# Designing a minibinder against an HK97 gp10 family phage protein

The target was an HK97 gp10 family phage protein from Bacillales, or possibly one domain of it.

Target sequence: MKFQQSDFTDELKEKIIDTELALKKHVEKLVNENRSVFANKNLILDAGFDKGGSGNPFMPGYGSSVSIGIADENDELIDFHIMKIWECQRIFLGLPVSKKFPGSKVVGEFLDETYEEVKEEFKEYIDEFLMG

Starting binder sequence: SKLEFIDMLKKMLEDAVKNPKEAKEKYIKNKEKIGDLVKENFKDDPEGMEYFVEILEVIVNVMDEPDPKEKKVKTWKAKYLIAEFEEYLRRKQ

In silico complex, binder last:
Amino acid sequence: MKFQQSDFTDELKEKIIDTELALKKHVEKLVNENRSVFANKNLILDAGFDKGGSGNPFMPGYGSSVSIGIADENDELIDFHIMKIWECQRIFLGLPVSKKFPGSKVVGEFLDETYEEVKEEFKEYIDEFLMG
Amino acid sequence: SKLEFIDMLKKMLEDAVKNPKEAKEKYIKNKEKIGDLVKENFKDDPEGMEYFVEILEVIVNVMDEPDPKEKKVKTWKAKYLIAEFEEYLRRKQ
């Protein structure tokens, strides 16, 4: 779901931060619940949460994501599933830019899925991988 | 060729894992030169430039991560994105 700078309210910021915390907890819980099943198959299952740029979601360059990765016993990556939560970028002529240009604008993008849909997507990812 | 940038990113990631402090110092020293090289070679390919910049940011996050578990998962993310970028470059060729 796309947002313009005029939409950057305190309510939106709180929703972004709450979603980041909730999804981080969810993927950690899923990994903790499934780690032993993967270990029995000689696989390593783990979760990640990434927050790049400044600590302010409304600063261009900020991005956040949750992920689950699966590796073999040698720590070689087998598969990786990542969902972006929020990304704030400066855009000039449809292209991301690092510097402020006249005519550039700051835009944000929030994940389109509901919180419950994202939670189910990671569960399905794990379940489908195990069915194989 | 643009595929040489894949080898550069893989080496930067390897260094970020093995010698994060030295990798960070080298990156800071060469940051502008890397940026200029990318701009010159990807000036007509904004999607390719976006891939490269995103991967660099993740590699820097690997350098800065003190927690071994979080560093491992960030390293997985970098490897995944490098593979996606390599596939992108091969399709475009």

All structures and outcomes described here were predicted by computation, and none was measured in an experiment.

## 1. Lysine 72 to leucine

With lysine 72 mutated to leucine, the binder ranked below the starting design in predicted binding. Lys72, on binder helix 4, had formed a salt bridge with target Asp46 and rested against target Asp75. Leucine kept the contact with Asp75 but had no charge with which to make a bridge. This acidic patch therefore seemed to prefer a positive neighbour. The starting design remained the parent, meaning the best design so far and the basis of the next variant.

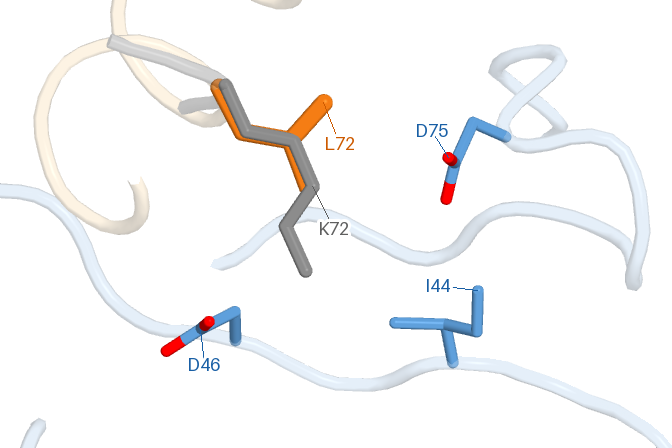
Lysine 72 to leucine, with the old side chain in gray, the new one in orange and target Ile44, Asp46 and Asp75 in blue. Here and below, any dashes link polar atoms that lie close in one sampled model; the text counts only contacts that most of the models share.

## 2. Leucine 37 to alanine

In modelled binding, the leucine 37 to alanine variant was essentially unchanged. Position 37 lay on binder helix 2, where neither side chain made a lasting contact with the target. Elsewhere, binder Pro46 lost its contact with target Leu95, apparently at little cost. The mutation was not kept.

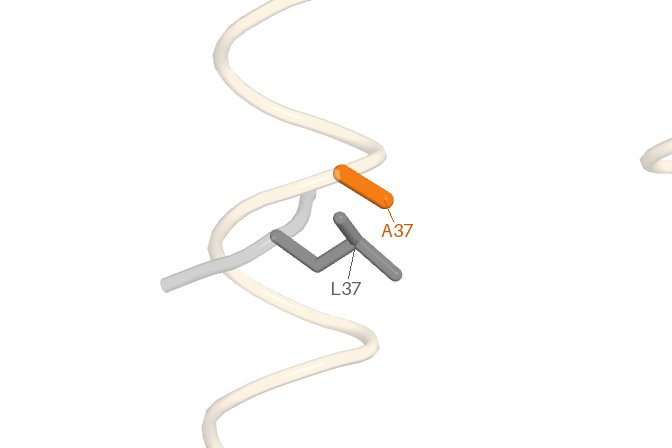
Leucine 37 to alanine, with no target residue near enough to be drawn.

## 3. Lysine 74 to arginine

Predicted binding after mutation of lysine 74 to arginine was better than that of the parent. Lys74, on helix 4, had made a salt bridge with target Asp50. Arginine preserved that bridge, lay against Asp50 and added a hydrogen bond to the backbone of target Phe49. Its broad guanidinium group can donate hydrogen bonds in several directions, which probably let it engage the carboxylate and the strand backbone together.

Nearby binder residues also adjusted. Glu70 gained a hydrogen bond to the Phe49 backbone, although it approached the like charge of target Glu28. Val73 reached target Phe80, while Lys69 lost its salt bridge with target Asp46. This variant became the parent.

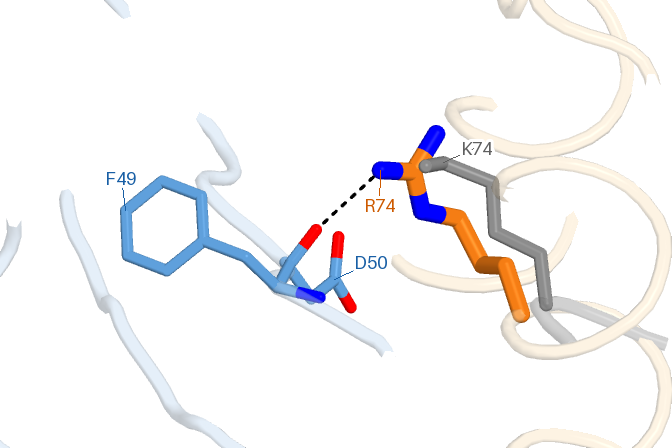
Lysine 74 to arginine, beside target Phe49 and Asp50.

## 4. Lysine 69 to glutamate

With lysine 69 changed to glutamate, the binder was predicted to rank below the parent. Lys69, on helix 4, had leaned on target Asp46 and hydrogen-bonded to the backbone of target Ala47. Glutamate gave up these contacts and placed a negative charge near Asp46. Binder Tyr80 also lost touch with target Ile82. Repulsion and the missing contacts may both have contributed, and Lys69 was retained.

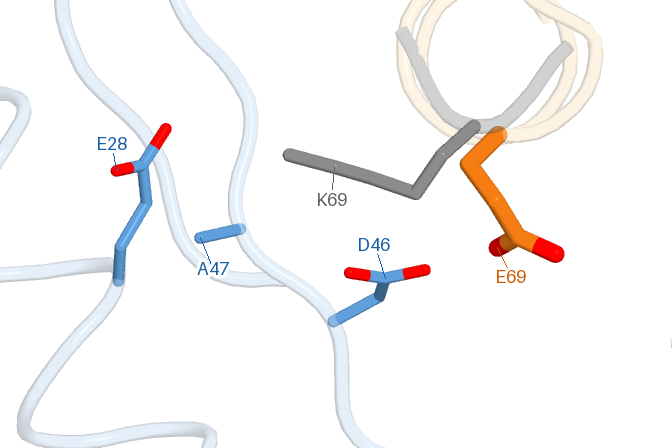
Lysine 69 to glutamate, with target Glu28, Asp46 and Ala47.

## 5. Tryptophan 76 to tyrosine

The tryptophan 76 to tyrosine variant was severely impaired in computed binding. From helix 4, Trp76 had covered a largely nonpolar target surface formed by Ile44, Asp46, Gly69, Ala71, Leu77 and Phe80. With tyrosine, the binder could not be placed reliably on the target, so its new contacts could not be interpreted. Tyrosine is aromatic too, but its smaller ring probably could not cover the same area as the indole. The parent kept Trp76.

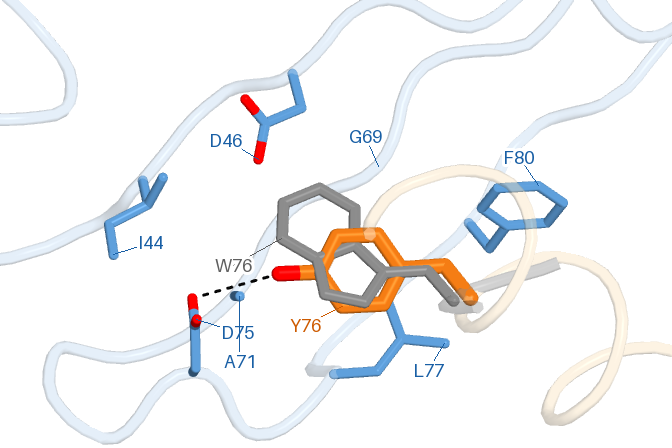
Tryptophan 76 to tyrosine, among target Ile44, Asp46, Gly69, Ala71, Asp75, Leu77 and Phe80.

## 6. Glutamate 54 to lysine

After mutation of glutamate 54 to lysine, expected binding was on par with that of the parent. Glu54, on helix 3, had formed a salt bridge with target Lys84. Lysine replaced this pairing with neighbouring positive charges, and binder Tyr80 lost its contact with target Ile82. Tolerance of a charge reversal suggested that the bridge contributed little, as is common when water can screen the charges. The parent stayed the same.

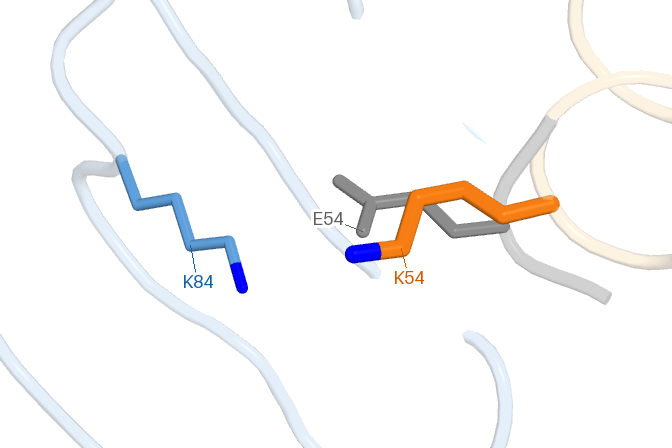
Glutamate 54 to lysine, next to target Lys84.

## 7. Tryptophan 76 to threonine

With tryptophan 76 mutated to threonine, the binder fell far below the parent in predicted binding. No trustworthy arrangement of the complex emerged. Threonine is short and polar, so it presumably could not span the target surface from Ile44 to Phe80 as the indole had. Its branching near the backbone also suits helices poorly. The variant was set aside.

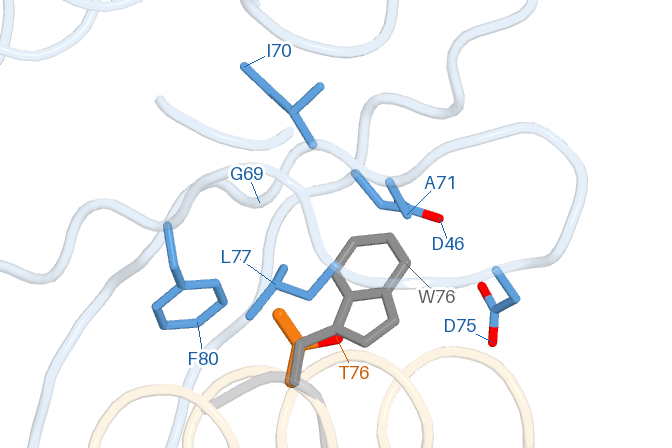
Tryptophan 76 to threonine, overlaid on the parent's pose, with target Asp46, Gly69, Ile70, Ala71, Asp75, Leu77 and Phe80.

## 8. Tryptophan 76 to histidine

In modelled binding, the tryptophan 76 to histidine variant was greatly impaired. The binder's position on the target was again uncertain. Histidine offers a flat, nitrogen-containing ring, but it is smaller and more polar than indole. Taken with tyrosine and threonine, it suggested that the patch around target Ala71, Leu77 and Phe80 needed a large hydrophobic face. Trp76 stayed in place.

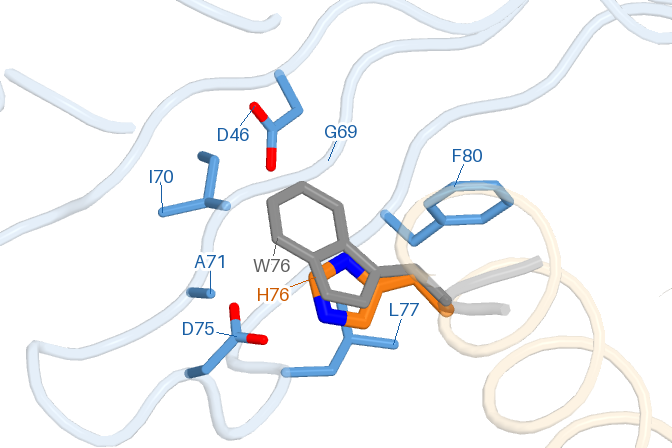
Tryptophan 76 to histidine, facing target Asp46, Gly69, Ile70, Ala71, Asp75, Leu77 and Phe80.

## 9. Lysine 72 to arginine

Computed binding after mutation of lysine 72 to arginine was comparable to the parent's. Lysine had bridged to target Asp46, whereas arginine bridged to Asp75 in a nearby target loop. Read alongside the leucine variant, this implied that a positive charge was useful here and that either aspartate could serve as its partner. Lys72 was carried forward.

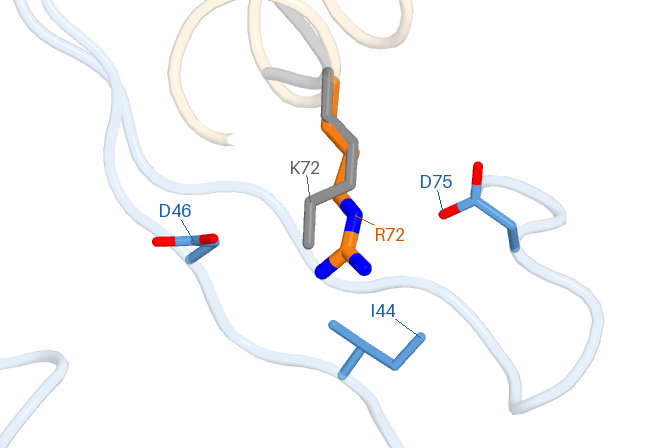
Lysine 72 to arginine, near target Ile44, Asp46 and Asp75.

## 10. Glutamate 54 to arginine

With glutamate 54 changed to arginine, the binder was predicted to rank alongside the parent. The salt bridge with target Lys84 once more gave way to adjacent like charges. The contacts alone would have suggested a penalty, but arginine and lysine are both flexible and may have kept their charges adequately solvated. The mutation was not adopted.

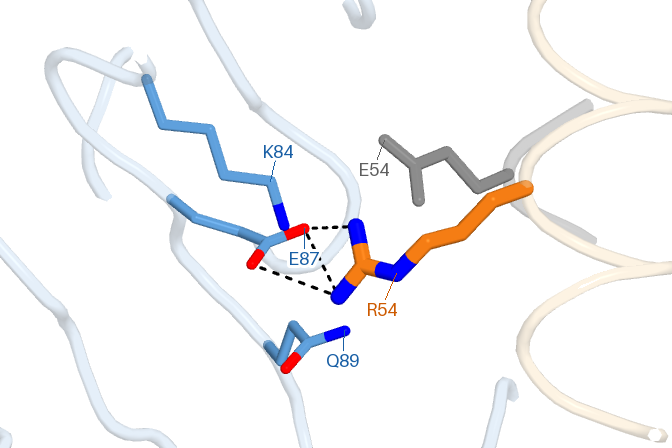
Glutamate 54 to arginine, with target Lys84, Glu87 and Gln89.

## 11. Arginine 74 to alanine

The arginine 74 to alanine variant was impaired in predicted binding. Alanine made no persistent contact with the target, so the salt bridge and packing with target Asp50 disappeared, along with the hydrogen bond to the target Phe49 backbone. Binder Asn61 picked up a hydrogen bond to Asp50, but this apparently did not compensate. The result supported the value of a long, positive hydrogen-bond donor here, and Arg74 was retained.

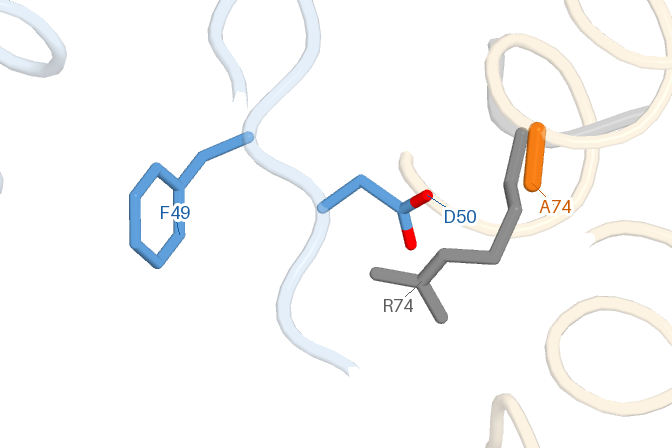
Arginine 74 to alanine, opposite target Phe49 and Asp50.

## 12. Valine 73 to asparagine

Modelled binding after mutation of valine 73 to asparagine was much worse than that of the parent. Val73, on helix 4, had nestled against target Asp46, Ala47, Gly48 and Phe80. Asparagine only grazed target Ala47, Gly48, Phe49 and Ser67. Glycine leaves room on the face of a strand for a compact nonpolar group, whereas an amide buried there would probably shed water without gaining good hydrogen bonds.

The disturbance spread along the binder helix. Lys69 lost its contacts with target Asp46 and Ala47, Glu70 was no longer close to target Glu28, and Lys72 gained a salt bridge with target Asp75. The parent kept Val73.

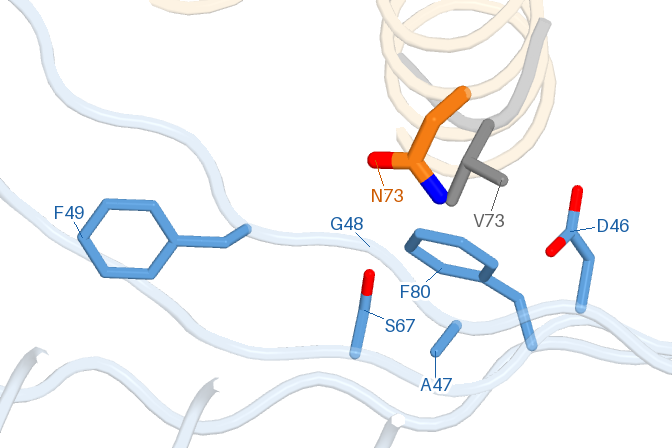
Valine 73 to asparagine, with target Asp46, Ala47, Gly48, Phe49, Ser67 and Phe80.

## 13. Tyrosine 80 to lysine

With tyrosine 80 mutated to lysine, the binder ranked far below the parent in computed binding. Binder Tyr80, on helix 4, had lain against target Phe80 and Ile82, but the lysine variant had no dependable binding geometry. A flexible, charged side chain was probably a poor substitute for an aromatic ring on this hydrophobic stretch of strand. The mutation was dropped.

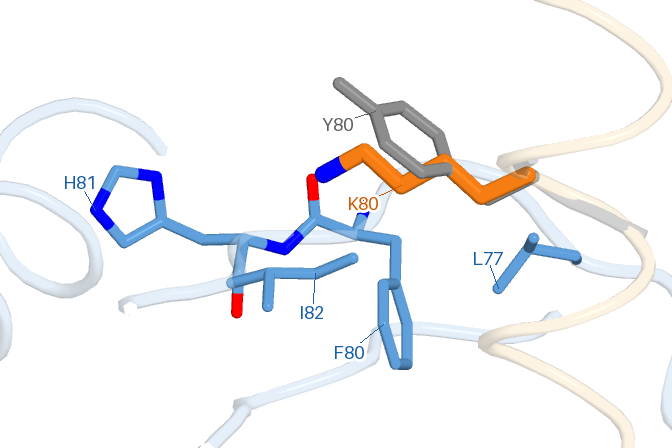
Tyrosine 80 to lysine, superimposed on the parent's pose, with target Leu77, Phe80, His81 and Ile82.

## 14. Tyrosine 80 to proline

In expected binding, the tyrosine 80 to proline variant was heavily impaired. The modelled complex was too uncertain for contacts to be assigned. Like lysine, proline removed the aromatic ring that had met target Phe80 and Ile82. It also lacks the backbone amide hydrogen and may have distorted helix 4, although the lysine result suggested that losing the ring could be damaging enough. Tyr80 was retained.

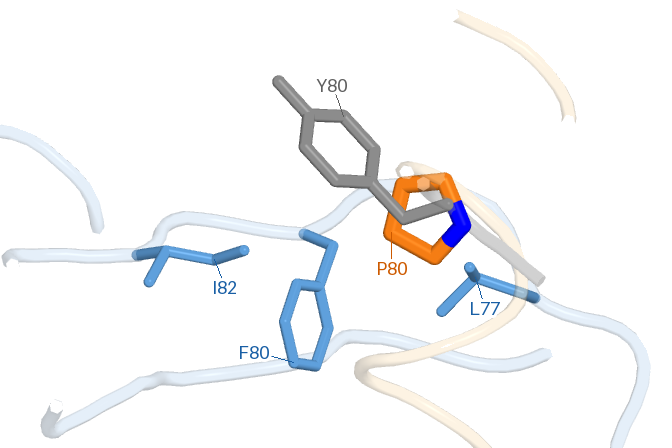
Tyrosine 80 to proline, placed in the parent's pose, with target Leu77, Phe80 and Ile82.

## 15. Asparagine 61 to arginine

Predicted binding after mutation of asparagine 61 to arginine surpassed that of the parent. Asn61, on helix 3, had only brushed target Asp50, Lys51 and Gly52. Arginine formed a salt bridge with Asp50 and settled along Lys51 and Gly52. Its length and charge probably allowed helix 3 to engage an aspartate that helix 4 already contacted. This variant, carrying both Arg61 and Arg74, became the parent.

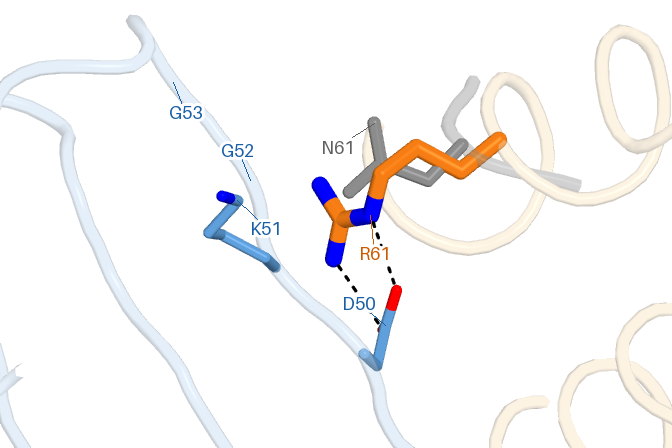
Asparagine 61 to arginine, beside target Asp50, Lys51, Gly52 and Gly53.

## 16. Arginine 61 to methionine

With arginine 61 changed to methionine, the binder was predicted to rank below its new parent. Methionine lost the bridge to target Asp50 and made only glancing contact with target Lys51 and Gly52. Binder Lys72 also stopped resting against target Asp46. Because methionine is long but uncharged, the comparison suggested that reach alone was insufficient and that the guanidinium group mattered. Arg61 was carried forward.

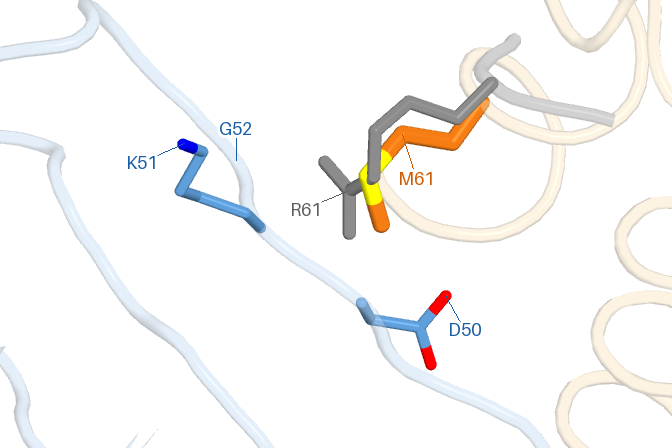
Arginine 61 to methionine, near target Asp50, Lys51 and Gly52.

## 17. Glutamate 54 to glycine

Computed binding of the glutamate 54 to glycine variant was about the same as the parent's. Glycine removed the salt bridge with target Lys84 and made no stable contact of its own. Together with the charge reversals, this suggested that the bridge was dispensable. The parent kept Glu54.

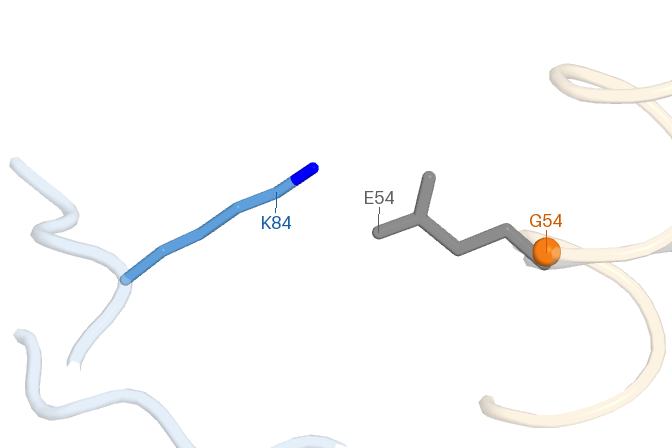
Glutamate 54 to glycine, opposite target Lys84.

## The resulting design

The best design overall was variant 15, which combined lysine 74 to arginine with asparagine 61 to arginine. Its predicted binding was far better than that of the starting design, and its interface was modelled with confidence.

Final binder sequence: SKLEFIDMLKKMLEDAVKNPKEAKEKYIKNKEKIGDLVKENFKDDPEGMEYFVEILEVIVRVMDEPDPKEKKVRTWKAKYLIAEFEEYLRRKQ

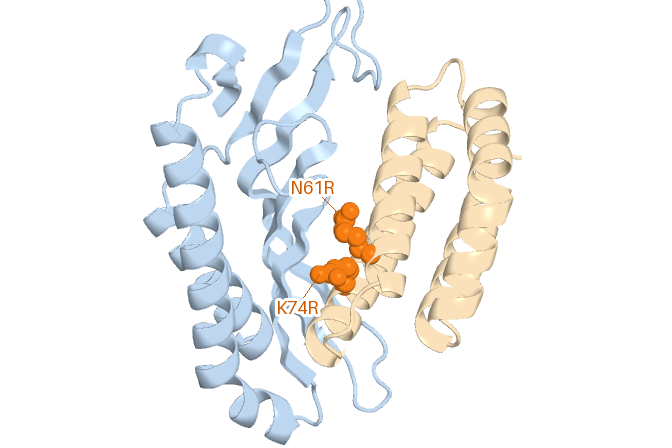
The whole final complex, with the target in pale blue, the binder in pale orange and the mutated side chains, Arg61 and Arg74, as orange spheres.

## What this target wanted from a binder

The predictions favored a hydrophobic face on binder helix 4, laid across the target's strands. It comprised a compact nonpolar valine at 73 over target Ala47 and Gly48, a broad tryptophan at 76 on the patch including target Ile44, Ala71 and Leu77, and an aromatic tyrosine at 80 against target Phe80. Replacing these binder residues caused the largest predicted losses.

Around that face, the predictions favored positive side chains directed at the target's aspartates. Arginine was the best residue tried at binder positions 61 and 74, where it joined binder Lys77, which was never varied, around target Asp50. Near target Asp46 and Asp75, either lysine or arginine served at binder position 72, and lysine was preferred to glutamate at 69. Binder positions 37 and 54 tolerated the mutations tried.

The changes to avoid, according to the predictions, were a smaller side chain at binder position 76, a polar amide at 73, lysine or proline at 80, a negative charge at 69, and loss of the positive charge at 61, 72 or 74.